Biochemist: Which surface of the target, a DUF1844 domain-containing protein from an Acidobacteriota bacterium, does this antibody Fv cover?

Target: MADQPQITFTLFVLSLAASAEIHLGSLPPPGSDKPQPPNLKAASHLIEVLAMLKDKTSGNLDEDEERRVDSVLYDLRLRFVEASGGEKRVVEP

Starting Fv: VH: EVQLLESGGGLVQPGGSLRLSCAASGFNVEYYTMSWVRQAPGKGLEWVSAIEFGGSKTYYADSVKGRFTISRDNSKNTLYLQMNSLRAEDTAVYYCAKENVKPETFDFWGQGTLVTVSS VL: DIVMTQSPDSLAVSLGERATINCKSSQSLYRESRGKYFLAWYQQKPGQPPKLLIYWASKRASGVPDRFSGSGSGTDFTLTISSLQAEDVAVYYCQQNLKTPYTFGQGTKVEIK

This is the structural model for those sequences.
């Protein structure tokens, strides 16, 4: 009998992070060899979901889980601003 | 160039309300944690409130909880602070500050807007 | 809340001499996920907004002169101005950005003796 992988908080966080990276254009979607153009709206939504999960689980994560979700959010936010770097707000005349 | 310009300060009576605005240029306000930091005359800096990336999470100092509301309008690239039930101790210069992603520090500040709460 | 305590409250230093400002936090400012101390130093000149000088306890922000240096770890941190210049007259604040509410030290006023 083949063992199924245990669902953990860390695996869930990593699956959401992978989805965000697909939308950022830094990771190809399943079944494809090539990344897609960035979808910043979808990426930002998933980053917000991860931020909400971190908040709702505050005080209930072990040390490794806390470090992982904090690191994932930091990396995704950094990649998000890098993906958006050519987009600047201009004050209208 | 990153610029932050606060407005909406003024003289108001205790119990009154004001809305501060912070117009941002050179970056998208939606993509960064934005904060309000205040400084009473002759006193030090006090962090007041923050709104995170995307706007779904907001934070408040205990001294302003329930009275102040931080928000932003991404279409106008503008941060707001709605201040209700104002008290004399809310008298301060209010700064808008941008938090950078790496490192997580207030790398840009506005010039500030003065709020005076007095009878 | 993390309490930030600076010393001294004020400091008078002759031009060209060393100025040293200490900052203590009520708990460690180390963030393990980043491997950094989340301690920043800000300079505020009269009538101006604060300006970032130092981040991660010891890294100079862009455009900050070499005479400014930060050091420390855990809960004890120091800002040093190796050779005080006239334009360094200001109030200096340490700040923790480890967790909300972000908190500042009470400030240290640096003057020319």
């Amino acid at each position: 009998m083949a063992d199924q992988p245990q669902i953990t908080f860390t695996l869930f966080v990593l699956s959401l992070a992978a989805s965000a990276e697909i939308h950022l254009g830094s990771l190809p979607p399943p079944g494809s060899d090539k990344p897609q153009p960035p979808n910043l709206k979808a990426a930002s939504h998933l980053i917000e979901v991860l931020a909400m999960l971190k908040d709702k689980t505050s005080g209930n994560l072990d040390e490794d889980e806390e470090r992982r979700v904090d690191s994932v959010l930091y990396d995704l936010r950094l990649r998000f601003v890098e993906a958006s770097g050519g987009e600047k707000r201009v004050v209208e005349p | 160039e990153v610029q932050l310009l606060e407005s909406g300060g003024g003289l108001v009576q205790p119990g009154g309300s004001l809305r501060l605005s912070c117009a941002a240029s050179g970056f998208n306000v939606e993509y960064y944690t934005m904060s309000w930091v205040r400084q009473a005359p002759g006193k030090g800096l006090e962090w007041v409130s923050a709104i995170e990336f995307g706007g779904s999470k907001t934070y408040y100092a205990d001294s302003v909880k329930g009275r102040f509301t931080i928000s932003r309008d991404n279409s106008k690239n503008t941060l707001y602070l709605q201040m209700n039930s104002l008290r004399a101790e809310d008298t301060a210069v209010y700064y808008c500050a941008k938090e950078n992603v790496k490192p997580e520090t207030f790398d840009f500040w506005g010039q500030g807007t003065l709020v005076t709460v007095s009878s | 809340d993390i309490v930030m305590t600076q010393s001294p409250d004020s400091l008078a230093v002759s031009l060209g001499e060393r100025a040293t400002i200490n900052c203590k936090s009520s708990q460690s400012l180390y963030r393990e996920s980043r491997g950094k101390y989340f301690l920043a130093w800000y300079q505020q000149k009269p009538g101006q907004p604060p300006k970032l000088l130092i981040y991660w306890a010891s890294k100079r922000a862009s455009g900050v002169p070499d005479r400014f240096s930060g050091s420390g770890s855990g809960t004890d941190f120091t800002l040093t101005i190796s050779s005080l210049q006239a334009e360094d007259v200001a109030v200096y604040y340490c700040q923790q950005n480890l967790k909300t509410p972000y908190t500042f030290g009470q400030g240290t006023k640096v003057e020319i003796k």

Structural biologist: A mostly helical face, where the target's I47, Y74, L78, F80 and V81 lie among charged residues such as D55, D70 and R77. Numbering is sequential along each chain. All structures and outcomes here are computed predictions, not laboratory measurements.

Biochemist: What do heavy-chain Y31L/G54E and light-chain R34E do together?

Structural biologist: They are predicted to be severely damaging, leaving no reliable pose. Heavy-chain Y31 rests on the target's F80 and S84, and light-chain R34 on its Y74. Both give way, while a glutamate arrives near the target's E48, but their effects cannot be separated.

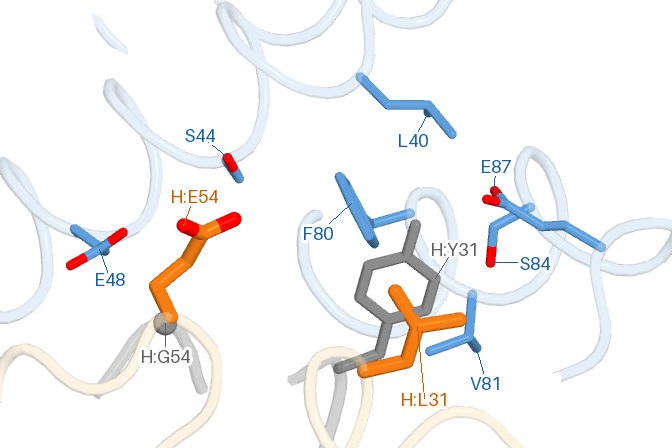
Heavy-chain Y31L/G54E near target E48, F80 and S84, with old side chains gray, new ones orange and target residues blue. The close-ups each come from a single predicted structure, whose polar contacts are dashed; the discussion ignores those that don't recur across predictions.

Biochemist: And light-chain R34A alone?

Structural biologist: This is predicted to be highly damaging, with no dependable pose. Alanine probably cannot replace the long CDR-L1 arginine lying against the target's Y74.

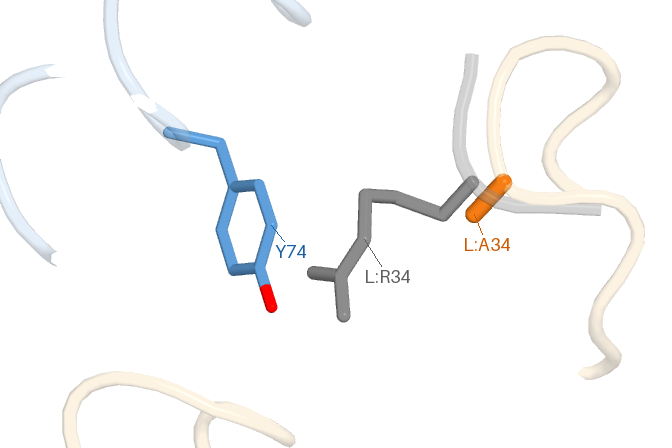
Light-chain R34A beside target Y74.

Biochemist: What about heavy-chain F53N?

Structural biologist: The prediction is again severely damaging, and the placement uncertain. This CDR-H2 ring covers the target's S44, I47 and F80, and nothing in this variant appears to take over that patch.

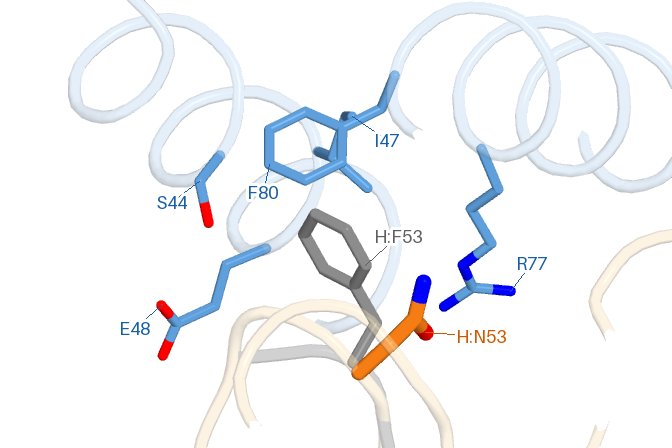
Heavy-chain F53N with target S44, I47 and F80.

Biochemist: How does light-chain E32S fare?

Structural biologist: It is predicted to be advantageous and enters the parent sequence. The glutamate forms a salt bridge with the target's R67, which serine only grazes, so the contacts do not explain the gain.

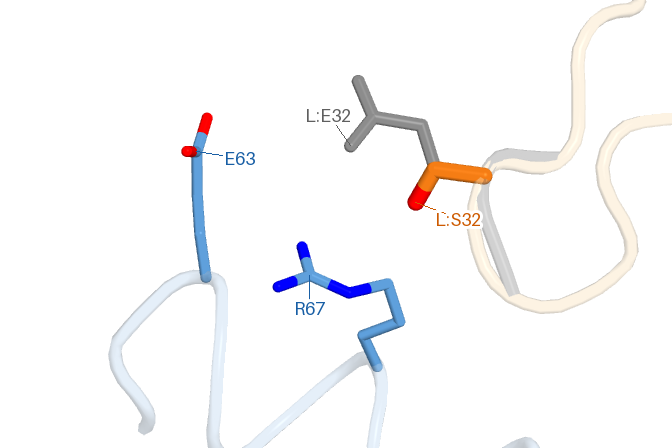
Light-chain E32S near target E63 and R67.

Biochemist: What happens with heavy-chain Y32L/K102I?

Structural biologist: The pair is predicted to be strongly damaging, and no trustworthy pose emerges. Heavy-chain Y32 sits against the target's V81, and heavy-chain K102 against its Y74 and L78. Shorter, branched replacements may fit poorly at either site.

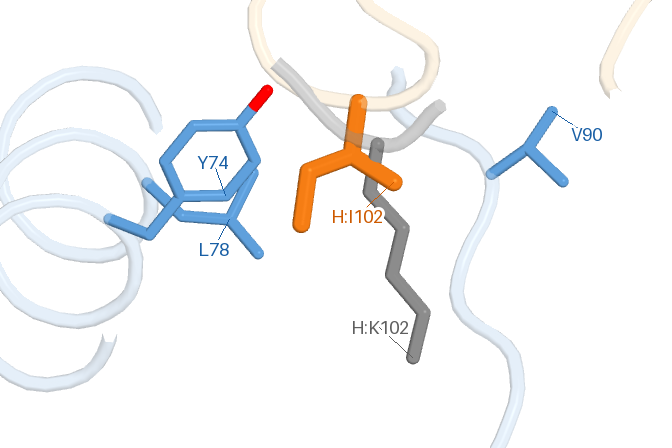
Heavy-chain K102I with target Y74, L78 and V90.

Biochemist: And heavy-chain F27G/Y32F/G54L?

Structural biologist: This round is predicted to be damaging, so the parent sequence stands. Heavy-chain F32 keeps the contact with target V81, while heavy-chain G27 gives up a marginal one with target R89. The leucine reaches the target's S44 and F80, but heavy-chain F53 trades S44 for R77, and heavy-chain S56 loses its hydrogen bond to target E48. Crowding in CDR-H2 is one possibility.

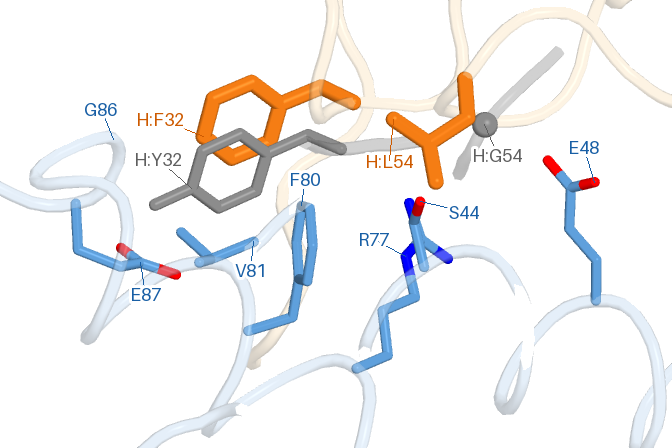
Heavy-chain G54L and Y32F with target S44, F80 and V81.

Biochemist: What of heavy-chain F53A/G54F with light-chain K59T?

Structural biologist: They are predicted to be advantageous, and all carry forward. The ring effectively moves one position along: heavy-chain F54 covers the target's S44, I47, R77 and F80, plausibly making up for the alanine next door. The hydrogen bond to target E48 goes, and light-chain position 59 has no lasting contact either way.

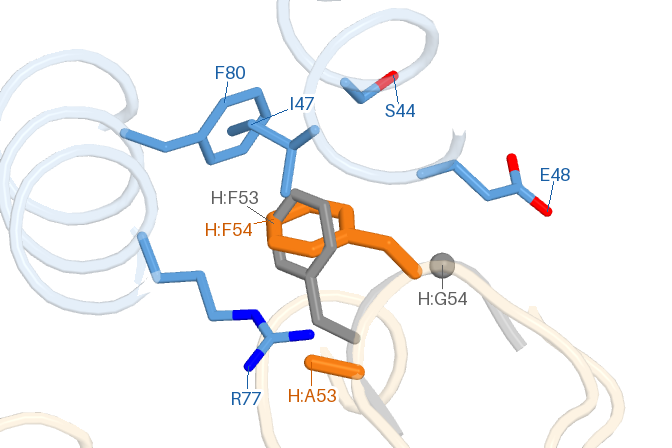
Heavy-chain F53A/G54F with target S44, I47, R77 and F80.

Biochemist: How about heavy-chain N28E/G55S/P103S?

Structural biologist: Also predicted to be advantageous, this set joins the parent sequence. The new residues do little directly: the glutamate has no stable contact, and the serines brush the target's A51 and P93. Nearby, heavy-chain A53 and K102 gain backbone hydrogen bonds to target R77 and Y74 respectively, though the lysine stops packing against Y74 and L78. The loops may settle better, but no single substitution can be credited.

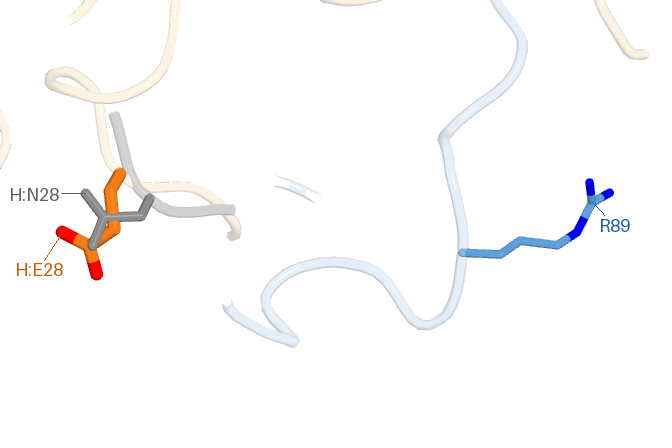
Heavy-chain N28E near target R89.

Biochemist: What follows from heavy-chain F54V with light-chain R31S/R34K?

Structural biologist: The combination is predicted to be very damaging, with no credible pose. In the parent sequence, both arginines form salt bridges with the target's D70. Serine drops the charge, lysine may not reproduce arginine's fit against target Y74, and valine may fall short of the S44 and I47 patch. Any of these could contribute.

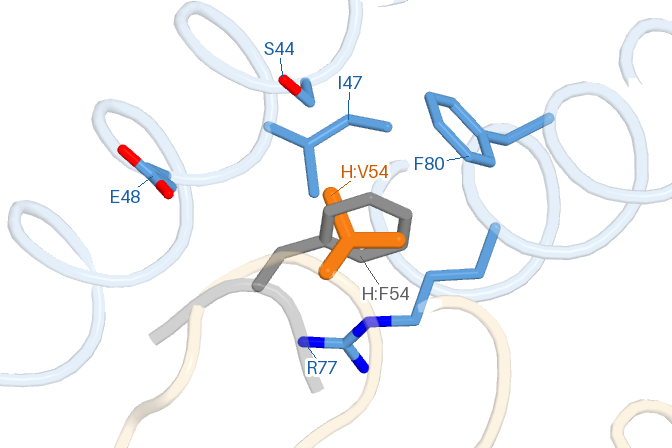
Heavy-chain F54V with target S44, I47, R77 and F80.

Biochemist: And heavy-chain E104V with light-chain S32T/S33A?

Structural biologist: They are predicted to be damaging. Heavy-chain position 104 leaves the target's Y74, both light-chain positions leave its R67, and alanine cannot keep the serine's hydrogen bond to target D70. The pose shifts, breaking the salt bridges to D70 and bringing heavy-chain E30 near the like-charged target E48.

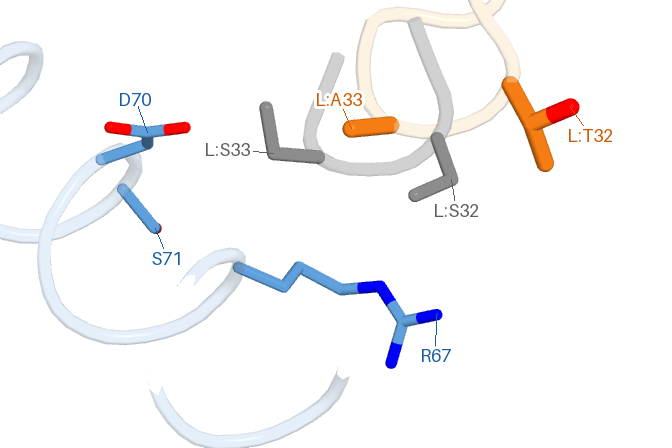
Light-chain S32T/S33A with target R67, D70 and S71.

Biochemist: What does heavy-chain F54Q with light-chain R31K give?

Structural biologist: A new parent sequence, as the pair is predicted to be advantageous. Glutamine hydrogen-bonds to the target's S44 and still lies against its I47, so this patch does not require a ring. Lysine preserves the salt bridge to target D70. Heavy-chain N100 also gains a hydrogen bond to the backbone of target V90, and heavy-chain S103 settles against target P93. The credit belongs to the pair.

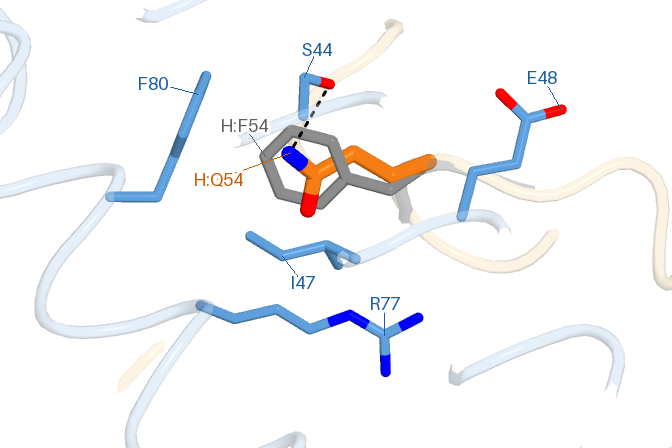
Heavy-chain F54Q with target S44, I47 and F80.

Biochemist: How do heavy-chain E52Q and light-chain W56Y fare?

Structural biologist: Together they are predicted to be damaging. The glutamate's salt bridge to target R77 disappears, as does the tryptophan's faint contact with target Y74. The Fv adopts another pose, with the glutamine near the target's D64 and R67. Losing the charge is a plausible but unisolated cause.

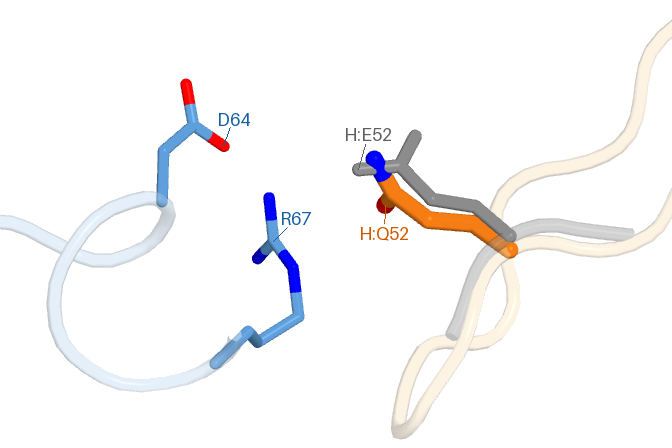
Heavy-chain E52Q with target D64 and R67.

Biochemist: What about heavy-chain N100D?

Structural biologist: It is predicted to be tolerated, with essentially no change, and is not kept. Asparagine hydrogen-bonds to the backbone of target V90 and V91, whereas aspartate, lacking the amide donor, makes no lasting contact. The pose shifts and contacts with target P93 vanish, suggesting that this tail is dispensable.

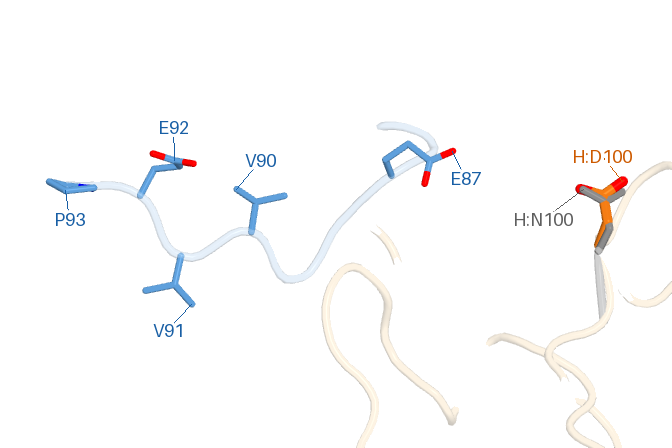
Heavy-chain N100D with target V90, V91 and P93.

Biochemist: And heavy-chain K98T with light-chain S33D?

Structural biologist: Here the predicted effect is damaging. The lysine only skims the target's V90, but the serine hydrogen-bonds to its D70, which an aspartate might repel. The Fv binds differently in the model, with the aspartate near the target's P5 and L11.

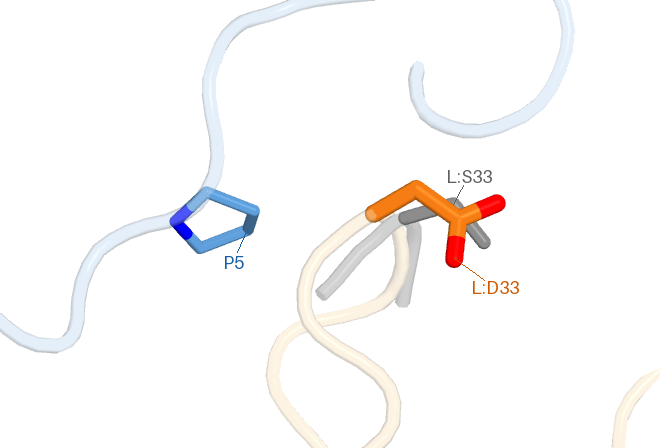
Light-chain S33D near target P5.

Biochemist: What comes of heavy-chain Y32K/S55Y/K102D?

Structural biologist: They are predicted to be severely damaging, without a convincing pose. Lysine replaces the ring on target V81, and a bulky tyrosine enters beside target A51. Heavy-chain K102 forms a salt bridge with target E92, so reversing its charge may add repulsion.

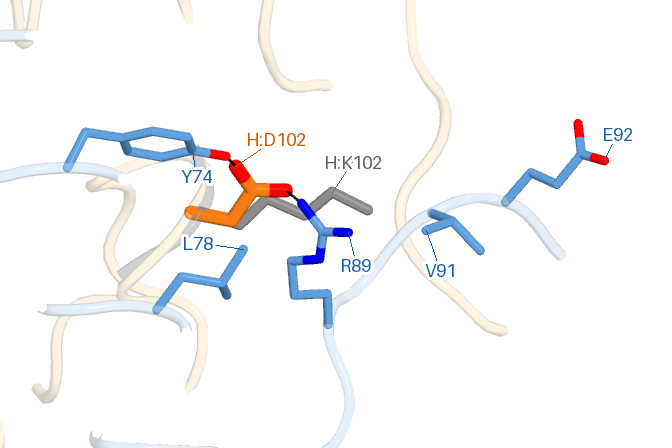
Heavy-chain K102D with target Y74, L78 and E92.

Biochemist: Which design is best overall?

Structural biologist: The one carrying heavy-chain N28E/F53A/G54Q/G55S/P103S and light-chain R31K/E32S/K59T. It is predicted to be far better than the start, with a confidently modelled interface.

Final Fv: VH: EVQLLESGGGLVQPGGSLRLSCAASGFEVEYYTMSWVRQAPGKGLEWVSAIEAQSSKTYYADSVKGRFTISRDNSKNTLYLQMNSLRAEDTAVYYCAKENVKSETFDFWGQGTLVTVSS VL: DIVMTQSPDSLAVSLGERATINCKSSQSLYKSSRGKYFLAWYQQKPGQPPKLLIYWASTRASGVPDRFSGSGSGTDFTLTISSLQAEDVAVYYCQQNLKTPYTFGQGTKVEIK

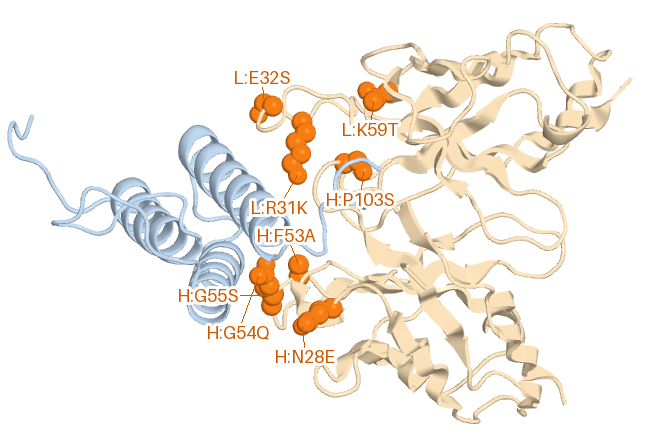
The final complex, with the target pale blue, the binder pale orange and side chains that differ from the start as orange spheres.

Biochemist: So what does this target want from a binder?

Structural biologist: At the target's D70 and Y74, the predictions favor arginine at light-chain 34, the best-isolated preference, supported by a positive charge at light-chain 31 and serine at light-chain 33. Serine also beats glutamate at light-chain 32.

Along the rest of the face, they favor glutamate at heavy-chain 52 for target R77, aromatics at heavy-chain 31 and 32 for target F80 and V81, and lysine at heavy-chain 102 near target Y74 and E92, though these rest on combined substitutions. The target's S44 and I47 suit phenylalanine at heavy-chain 53, or, in better designs, alanine there with phenylalanine or glutamine at 54.

The predictions argue against leaving that patch uncovered, shortening light-chain R34, or placing acidic residues opposite the target's D70 or E92. Extra contacts alone are a poor guide, since those around the target's P93 can be lost with little predicted cost.